The target is a cyclic nucleotide-binding domain protein from Bacteriovoracales.

Target sequence: MRKLENGNVLTLDKNTVDEISSHADVHTYPLQSNLYYEGQIPVVGYLLLEGHIQLLKNKKVKSVLSKGTLLGVHELMTNSPAQYSAQILPNTKVCFLDKSTILEFIHEHDTEDVGDLFKKLMIS

Starting nanobody, numbered sequentially along the chain: EVQLVESGGGLVQAGGSLRLSCVASGIIIEDHQIAWYRQPPGNERDWVATIVDDDTFYADSVKGRFTVSRDNAKNTLYLQMNSLEPEDTATYYCWDFDSNIWGQGTLVTVSS

The predicted pose of the binder on its target:
Amino acid sequence: MRKLENGNVLTLDKNTVDEISSHADVHTYPLQSNLYYEGQIPVVGYLLLEGHIQLLKNKKVKSVLSKGTLLGVHELMTNSPAQYSAQILPNTKVCFLDKSTILEFIHEHDTEDVGDLFKKLMIS
Amino acid sequence: EVQLVESGGGLVQAGGSLRLSCVASGIIIEDHQIAWYRQPPGNERDWVATIVDDDTFYADSVKGRFTVSRDNAKNTLYLQMNSLEPEDTATYYCWDFDSNIWGQGTLVTVSS
Repeated sequence: MRKLENGNVLTLDKNTVDEISSHADVHTYPLQSNLYYEGQIPVVGYLLLEGHIQLLKNKKVKSVLSKGTLLGVHELMTNSPAQYSAQILPNTKVCFLDKSTILEFIHEHDTEDVGDLFKKLMIS
Repeated sequence: EVQLVESGGGLVQAGGSLRLSCVASGIIIEDHQIAWYRQPPGNERDWVATIVDDDTFYADSVKGRFTVSRDNAKNTLYLQMNSLEPEDTATYYCWDFDSNIWGQGTLVTVSS
């Protein structure tokens, strides 16, 4: 189910996605947009709810992410630069996760399974 | 001016095959990121496949059944669709990421 590869992304099951998204703001993108660029430190983490995000390195597409994918959390929480640019493709919904929200998941007993996932992203 | 024109859609029985074409003008297709999208009836456009340089990417729902390719001499993008199912019924569009230009679409209907 879960896979952590280049780009520090993690694919989550539906129940985990629903749990995380219920605690965060959802943004809808009818048109393409940029989330962050290679070399930047993301200001929030992102959970892809619908649509697709593509990852680029040196202006070349390296992967296209599908719904249920979490990205940017490792970089946000470790204050490290992104290895890939992240671009939203048209008709996409994304959940924004700030540091405080992620830390709440890590520290709350009711969300221990999600907290453990976030901890794993921080050490990868 | 960028223009993308899709063709090759039609009615096909489940299990059948179709090949779609997207002819581009106003750009050199080899230098652009071009994608196939599809819009099922009553739904939003959904990504199908992308080609950029030598790399191809596919949505999970079509992986292994659809193949995107490019003929640079004809400035044309192709989508070979095999093992078609009724769920593949949609209007198929090509889209140029760099100019944000869509074609007008070609309808594919897969009957059971």

Every structure and binding effect here comes from computational prediction, not laboratory measurement.

The first mutant is F57L, in the binder's CDR2, where the phenylalanine lies against the target's V61, K62, S63 and V64. Here's the takeaway: predicted binding deteriorates. The mutant has no reliable placement on the target, so its contacts can't be read. Leucine is still hydrophobic, but it may cover this strand less well than a flat ring does.

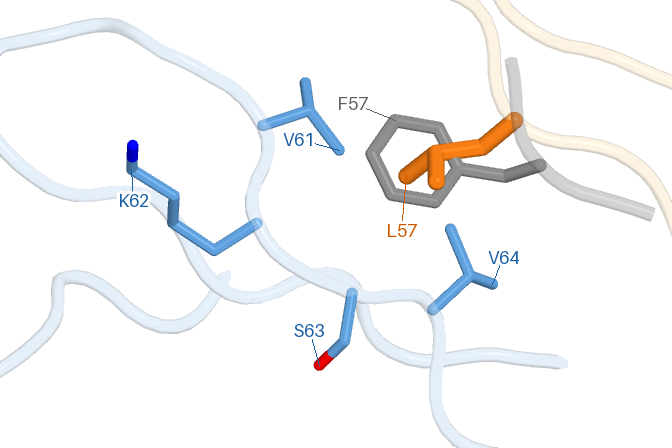
F57L beside target residues V61 to V64, with the old side chain gray, the new one orange and the target blue. Dashes in these pictures mark polar contacts in a single prediction; the text counts only contacts that most of the models share.

The starting design remains the incumbent. V52I lengthens a CDR2 valine that touches the target's V61. Toward the target, this variant is predicted to be a much weaker binder, and its position is uncertain. So large a cost for one added carbon suggests there is little spare room here.

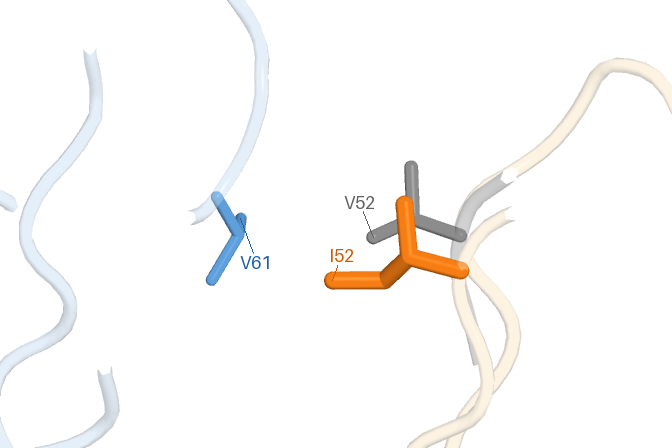
V52I next to the target's V61.

F57E/W95F puts an acid in place of the ring on the target's V61 to V64 and shrinks a CDR3 tryptophan that meets the target's Q32, L89 and P90. After these edits, the binder is predicted to bind far more loosely. No dependable complex emerges. Two separate contact patches change at once, and either could be responsible.

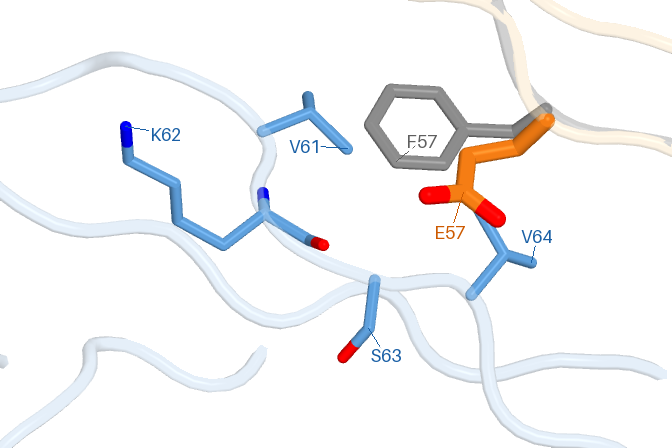
F57E, laid onto the earlier design's pose, with target residues V61 to V64.

D53L/F97D replaces a CDR2 aspartate that forms a salt bridge with the target's K60 and a CDR3 phenylalanine that rests on the target's Q32, Q87 and L89. Owing to the pair, the modelled complex weakens sharply, with no settled arrangement. Leucine cannot pair with lysine's charge, and aspartate is a poor partner for L89, but the two effects can't be separated.

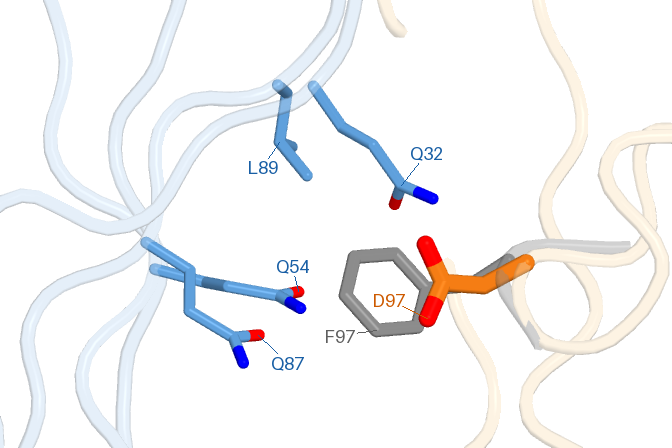
F97D, laid onto the earlier design's pose, with target residues Q32, Q54, Q87 and L89.

F57Y adds a hydroxyl to the binder's ring along the target's V61 to V64. Predicted binding deteriorates badly, and the docking becomes uncertain. Perhaps the hydroxyl crowds the interface or is buried without a hydrogen-bond partner.

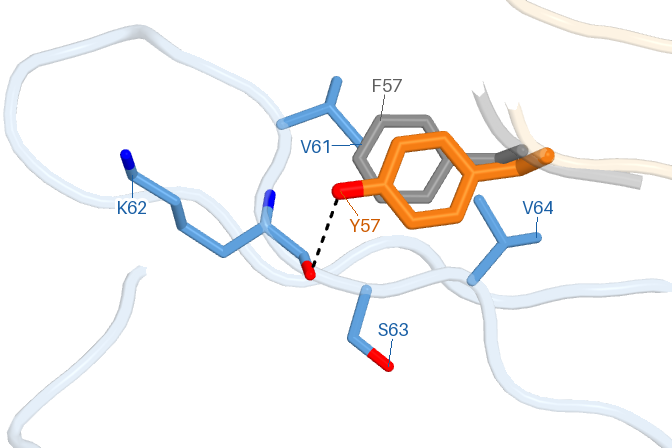
F57Y against target residues V61 to V64.

F57E now comes alone, swapping that same ring for a charged side chain. This variant is expected to be weaker than the incumbent, again without a trustworthy pose. A carboxylate probably makes a poor cover for the target's valines. The drop is smaller than with F57E/W95F, suggesting that W95F added to the damage there.

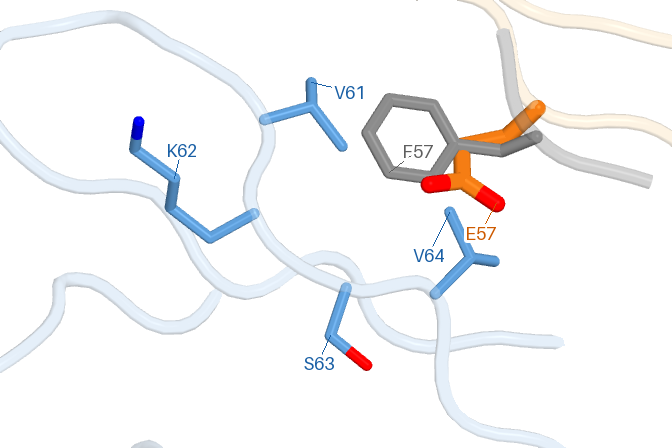
F57E beside target residues V61 to V64.

F57E/F97H combines that acid with a histidine in place of the binder's ring on the target's Q32, Q87 and L89. After both edits, the binder is expected to bind much more loosely and has no clear seat. The loss exceeds that of F57E alone, so histidine seems to hurt in this background.

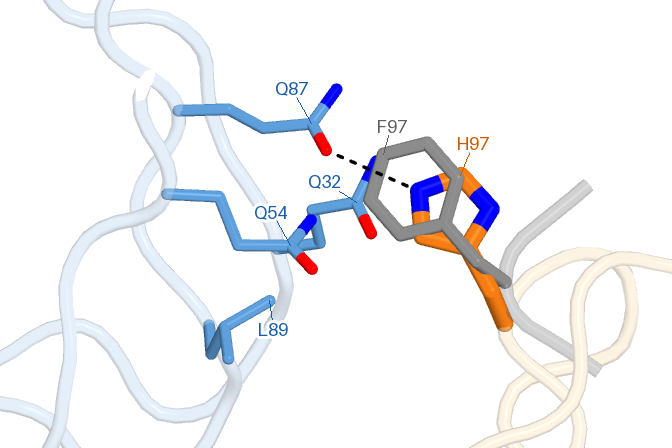
F97H among target residues Q32, Q54, Q87 and L89.

V52K/F57Y changes two binder residues that both touch the target's V61. Owing to these edits, the predicted complex weakens greatly and its geometry is unresolved. F57Y was already very costly alone, so lysine's role is unclear, although a positive charge near the target's K59, K60 and K62 seems unpromising.

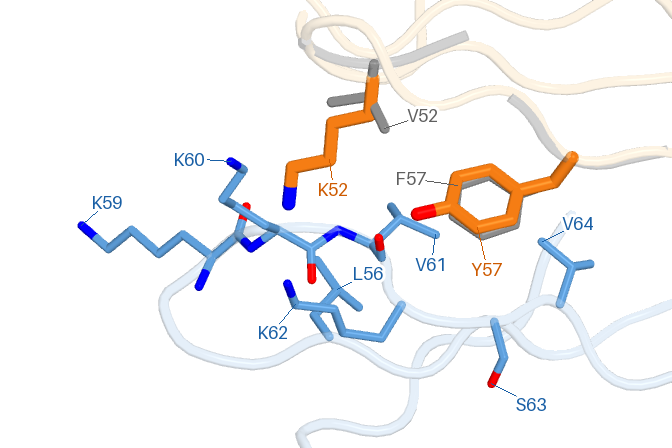
V52K/F57Y, laid onto the earlier design's pose, with target residues L56 and K59 to V64.

Q33F replaces a CDR1 glutamine that hydrogen-bonds to the target's Q54. Here the takeaway is that computed binding falls steeply, with no convincing pose. Phenylalanine cannot make that bond, and it may also be too bulky for the spot.

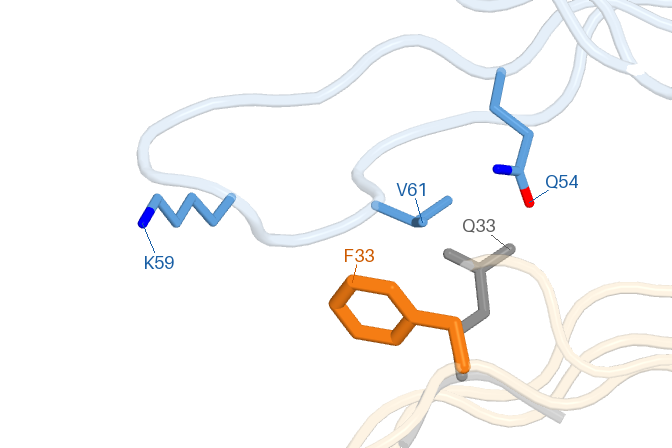
Q33F near target residues Q54, K59 and V61.

F57W sets a larger ring system against the target's V61 to V64. The variant is predicted to be by far the weaker binder, and it cannot be placed with any assurance. Together with tyrosine, this suggests that the site won't take an enlarged ring.

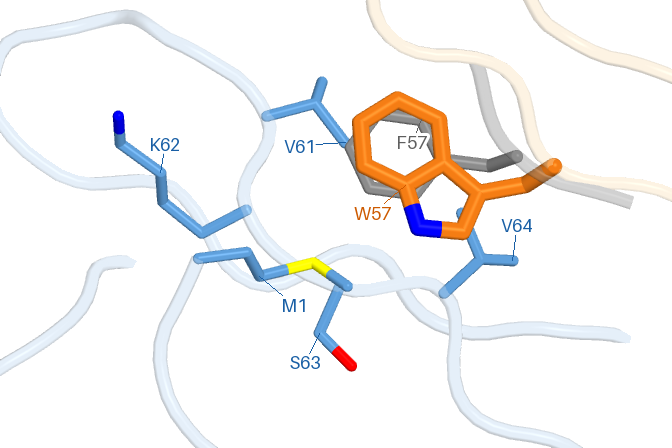
F57W with target residues M1 and V61 to V64.

F57H offers the same target strand a smaller, more polar ring in place of phenylalanine. After this edit, the binder is predicted to bind more loosely, and its orientation is in doubt. Across the single edits at 57, bigger side chains cost the most, while smaller or more polar ones also fall short. Both size and a nonpolar face seem to matter.

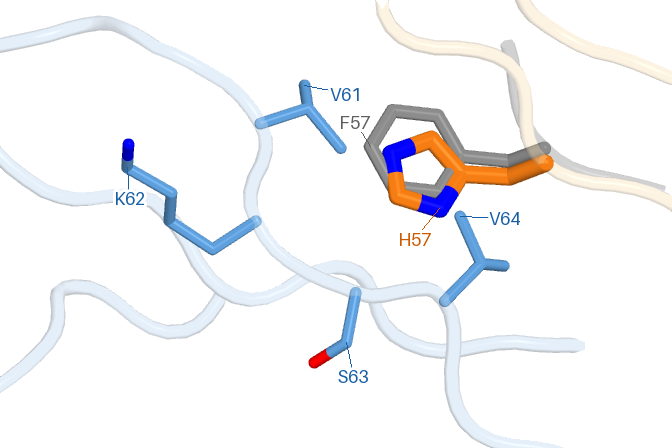
F57H beside target residues V61 to V64.

V52D turns the binder's valine on the target's V61 into an acid of similar size. Owing to V52D, the modelled complex strengthens, and this mutant becomes the incumbent. D52 keeps the contact with V61 and adds a hydrogen bond to its backbone. A short polar side chain apparently reaches a partner that valine and isoleucine cannot use, and the target's nearby lysines may welcome the charge.

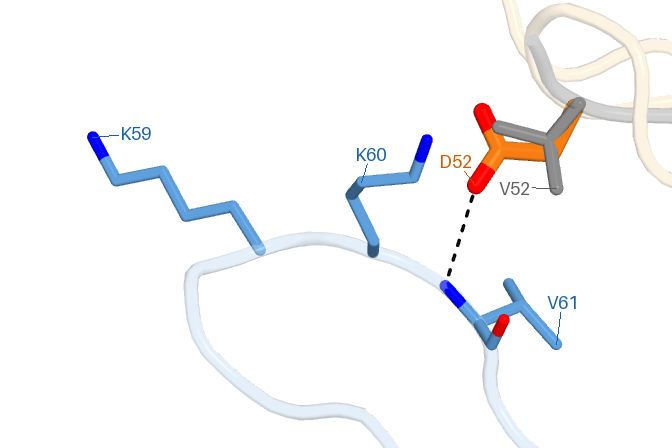
V52D with target residues K59, K60 and V61.

With V52D carried forward, F97R replaces a binder ring that now touches the target's Q32 and Q87, while its backbone hydrogen-bonds to Q32. The takeaway for F97R: predicted binding deteriorates. R97 keeps the backbone bond and adds a hydrogen bond to Q87, and the binder's W47 gains contact with the target's L89. The ring's close fit is gone, though, and one new bond from a long, flexible side chain may not repay it.

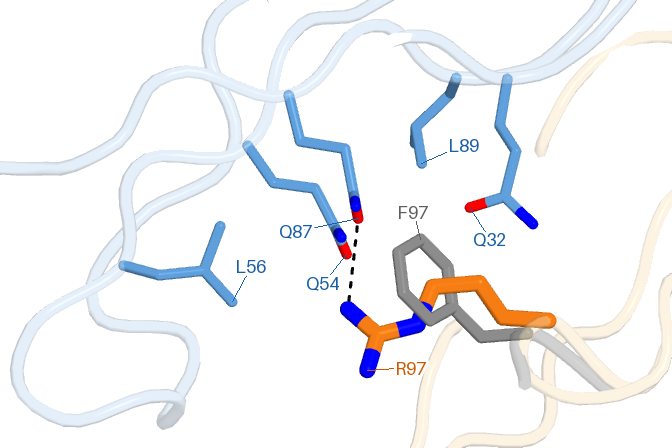
F97R among target residues Q32, Q54, L56, Q87 and L89.

D55L removes a CDR2 aspartate that, in the incumbent, forms a salt bridge with the target's K60. This variant is expected to be the weaker binder. L55 only grazes the target's V61, and the binder's W47 again reaches L89. Giving up a charge pair for so little hydrophobic contact is the likely cost.

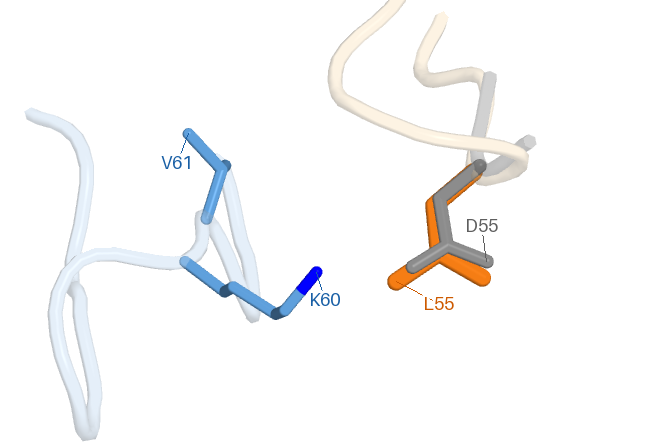
D55L near target residues K60 and V61.

I29L alters a CDR1 residue with no consistent target contact. After I29L, the binder is predicted to bind about as before, and the edit is not kept. L29 also stays clear of the target, which probably explains the tolerance. Elsewhere, the binder's Q33 picks up the target's V61 and W47 picks up L89, to no evident benefit.

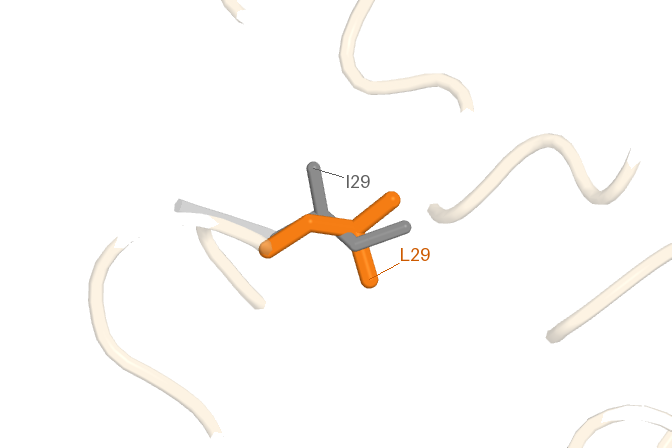
I29L, with no target residue close enough to be drawn.

I34M/F97R changes a CDR1 isoleucine that has no lasting target contact, along with the binder's ring on the target's Q32 and Q87. Owing to the pair, the predicted complex weakens severely and loses its well-defined pose. That is worse than F97R alone, which implicates I34M. The contacts don't explain why, but this position usually faces a nanobody's core and may support its neighbour Q33.

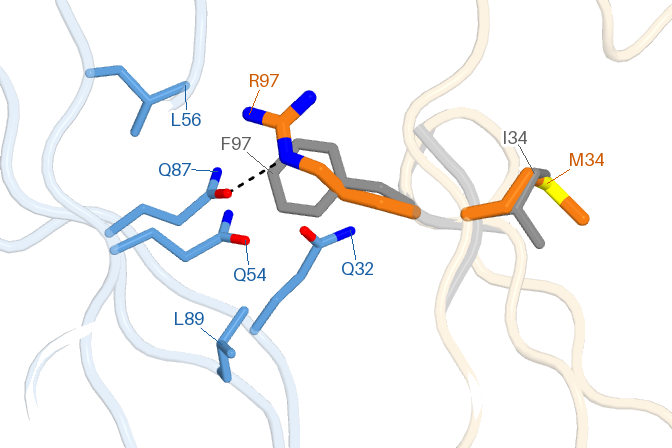
I34M/F97R, with target residues Q32, Q54, L56, Q87 and L89.

W95Q/F97H makes two CDR3 aromatics more polar: the tryptophan on the target's Q32, L89 and P90, and the phenylalanine on Q32 and Q87. Here's the takeaway: predicted binding improves greatly, and both edits join V52D in the new incumbent. Q95 hydrogen-bonds to the target's Q32, while H97 keeps the backbone bond to Q32 and adds hydrogen bonds to Q32, Q54 and Q87. The binder's Q33, Y37 and E44 also gain contact with the target's V61, P90 and N91, respectively.

The target's glutamines can both donate and accept hydrogen bonds, so compact polar partners plausibly suit them, and losing the bulky tryptophan may let the framework settle closer. Neither edit can claim the gain alone. F97H appeared to hurt alongside F57E, so its value may depend on the surrounding residues.

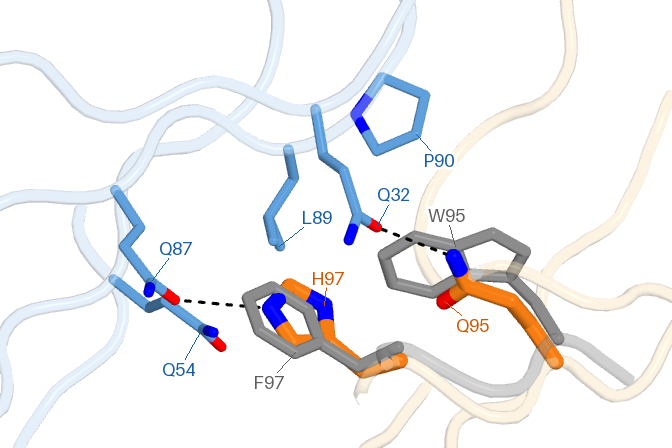
W95Q/F97H with target residues Q32, Q54, Q87, L89 and P90.

F57L returns on this new incumbent, where the phenylalanine still spans the target's V61 to V64. The variant is predicted to be much the weaker binder. This time the contacts can be read: L57 touches V61, S63 and V64 but loses K62. That supports the idea that leucine covers too little of the strand, even with a remodelled CDR3.

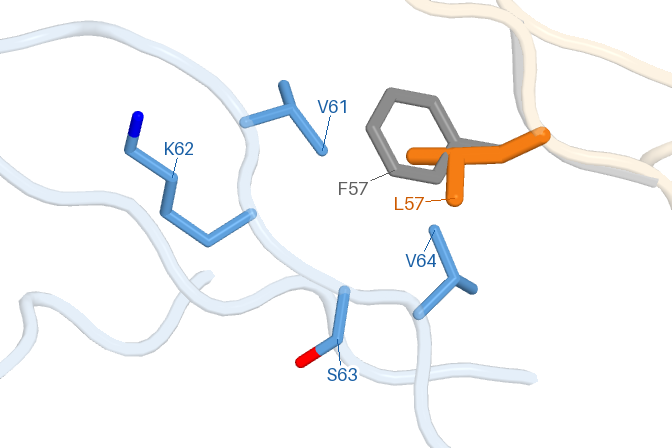
F57L against target residues V61 to V64.

D52Y/Q95T replaces the binder's aspartate bonded to the backbone of the target's V61 and its glutamine bonded to the target's Q32. After these edits, the binder is expected to bind far more loosely, with no credible pose. Tyrosine may overfill a spot where even isoleucine fared badly, and threonine may be too short to reach Q32. Either or both could be at fault.

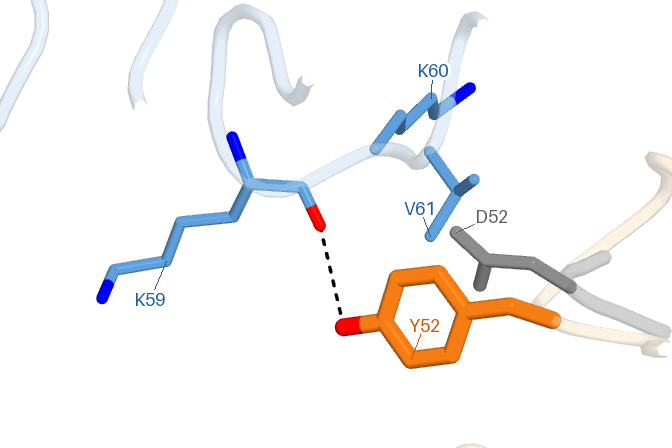
D52Y near target residues K59, K60 and V61.

The best design overall is V52D/W95Q/F97H, which has a confidently modelled interface and is predicted to bind far better than the start.

Final sequence: EVQLVESGGGLVQAGGSLRLSCVASGIIIEDHQIAWYRQPPGNERDWVATIDDDDTFYADSVKGRFTVSRDNAKNTLYLQMNSLEPEDTATYYCQDHDSNIWGQGTLVTVSS

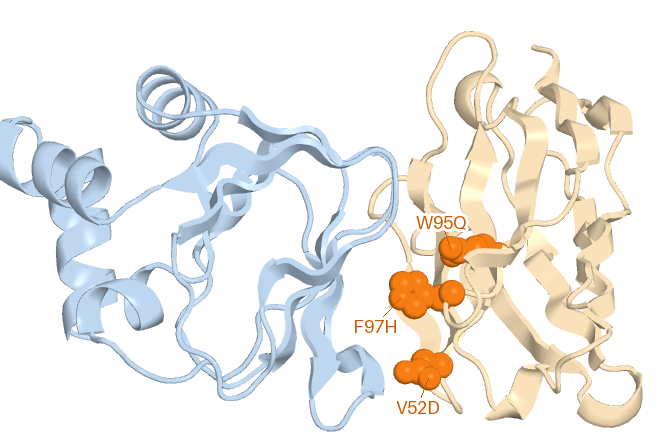
The final complex, with the target pale blue, the binder pale orange and the side chains that differ from the start as orange spheres.

Along the target's K60 to V64 strand, the predictions favor phenylalanine at binder position 57 and a short hydrogen-bond acceptor, aspartate, at 52 for the backbone of V61. They also favor keeping the acids at 53 and 55 near K60, although the final model shows D53 simply resting against that lysine and no steady salt bridge from either.

At the target's Q32, Q54 and Q87, they favor matched polar partners: the binder's Q33, and Q95 together with H97, with N100 also touching Q32. The framework completes the interface, though its residues were never varied. W47 lies on the target's H52, V64 and L89, Y37 and W102 meet P90, and E44 and R45 meet N91, the latter through a backbone hydrogen bond.

The predictions argue against every replacement tried at 57, especially larger rings, and against extra bulk at 52. They also disfavor phenylalanine at 33, leucine at 55, arginine at 97 and probably methionine at 34.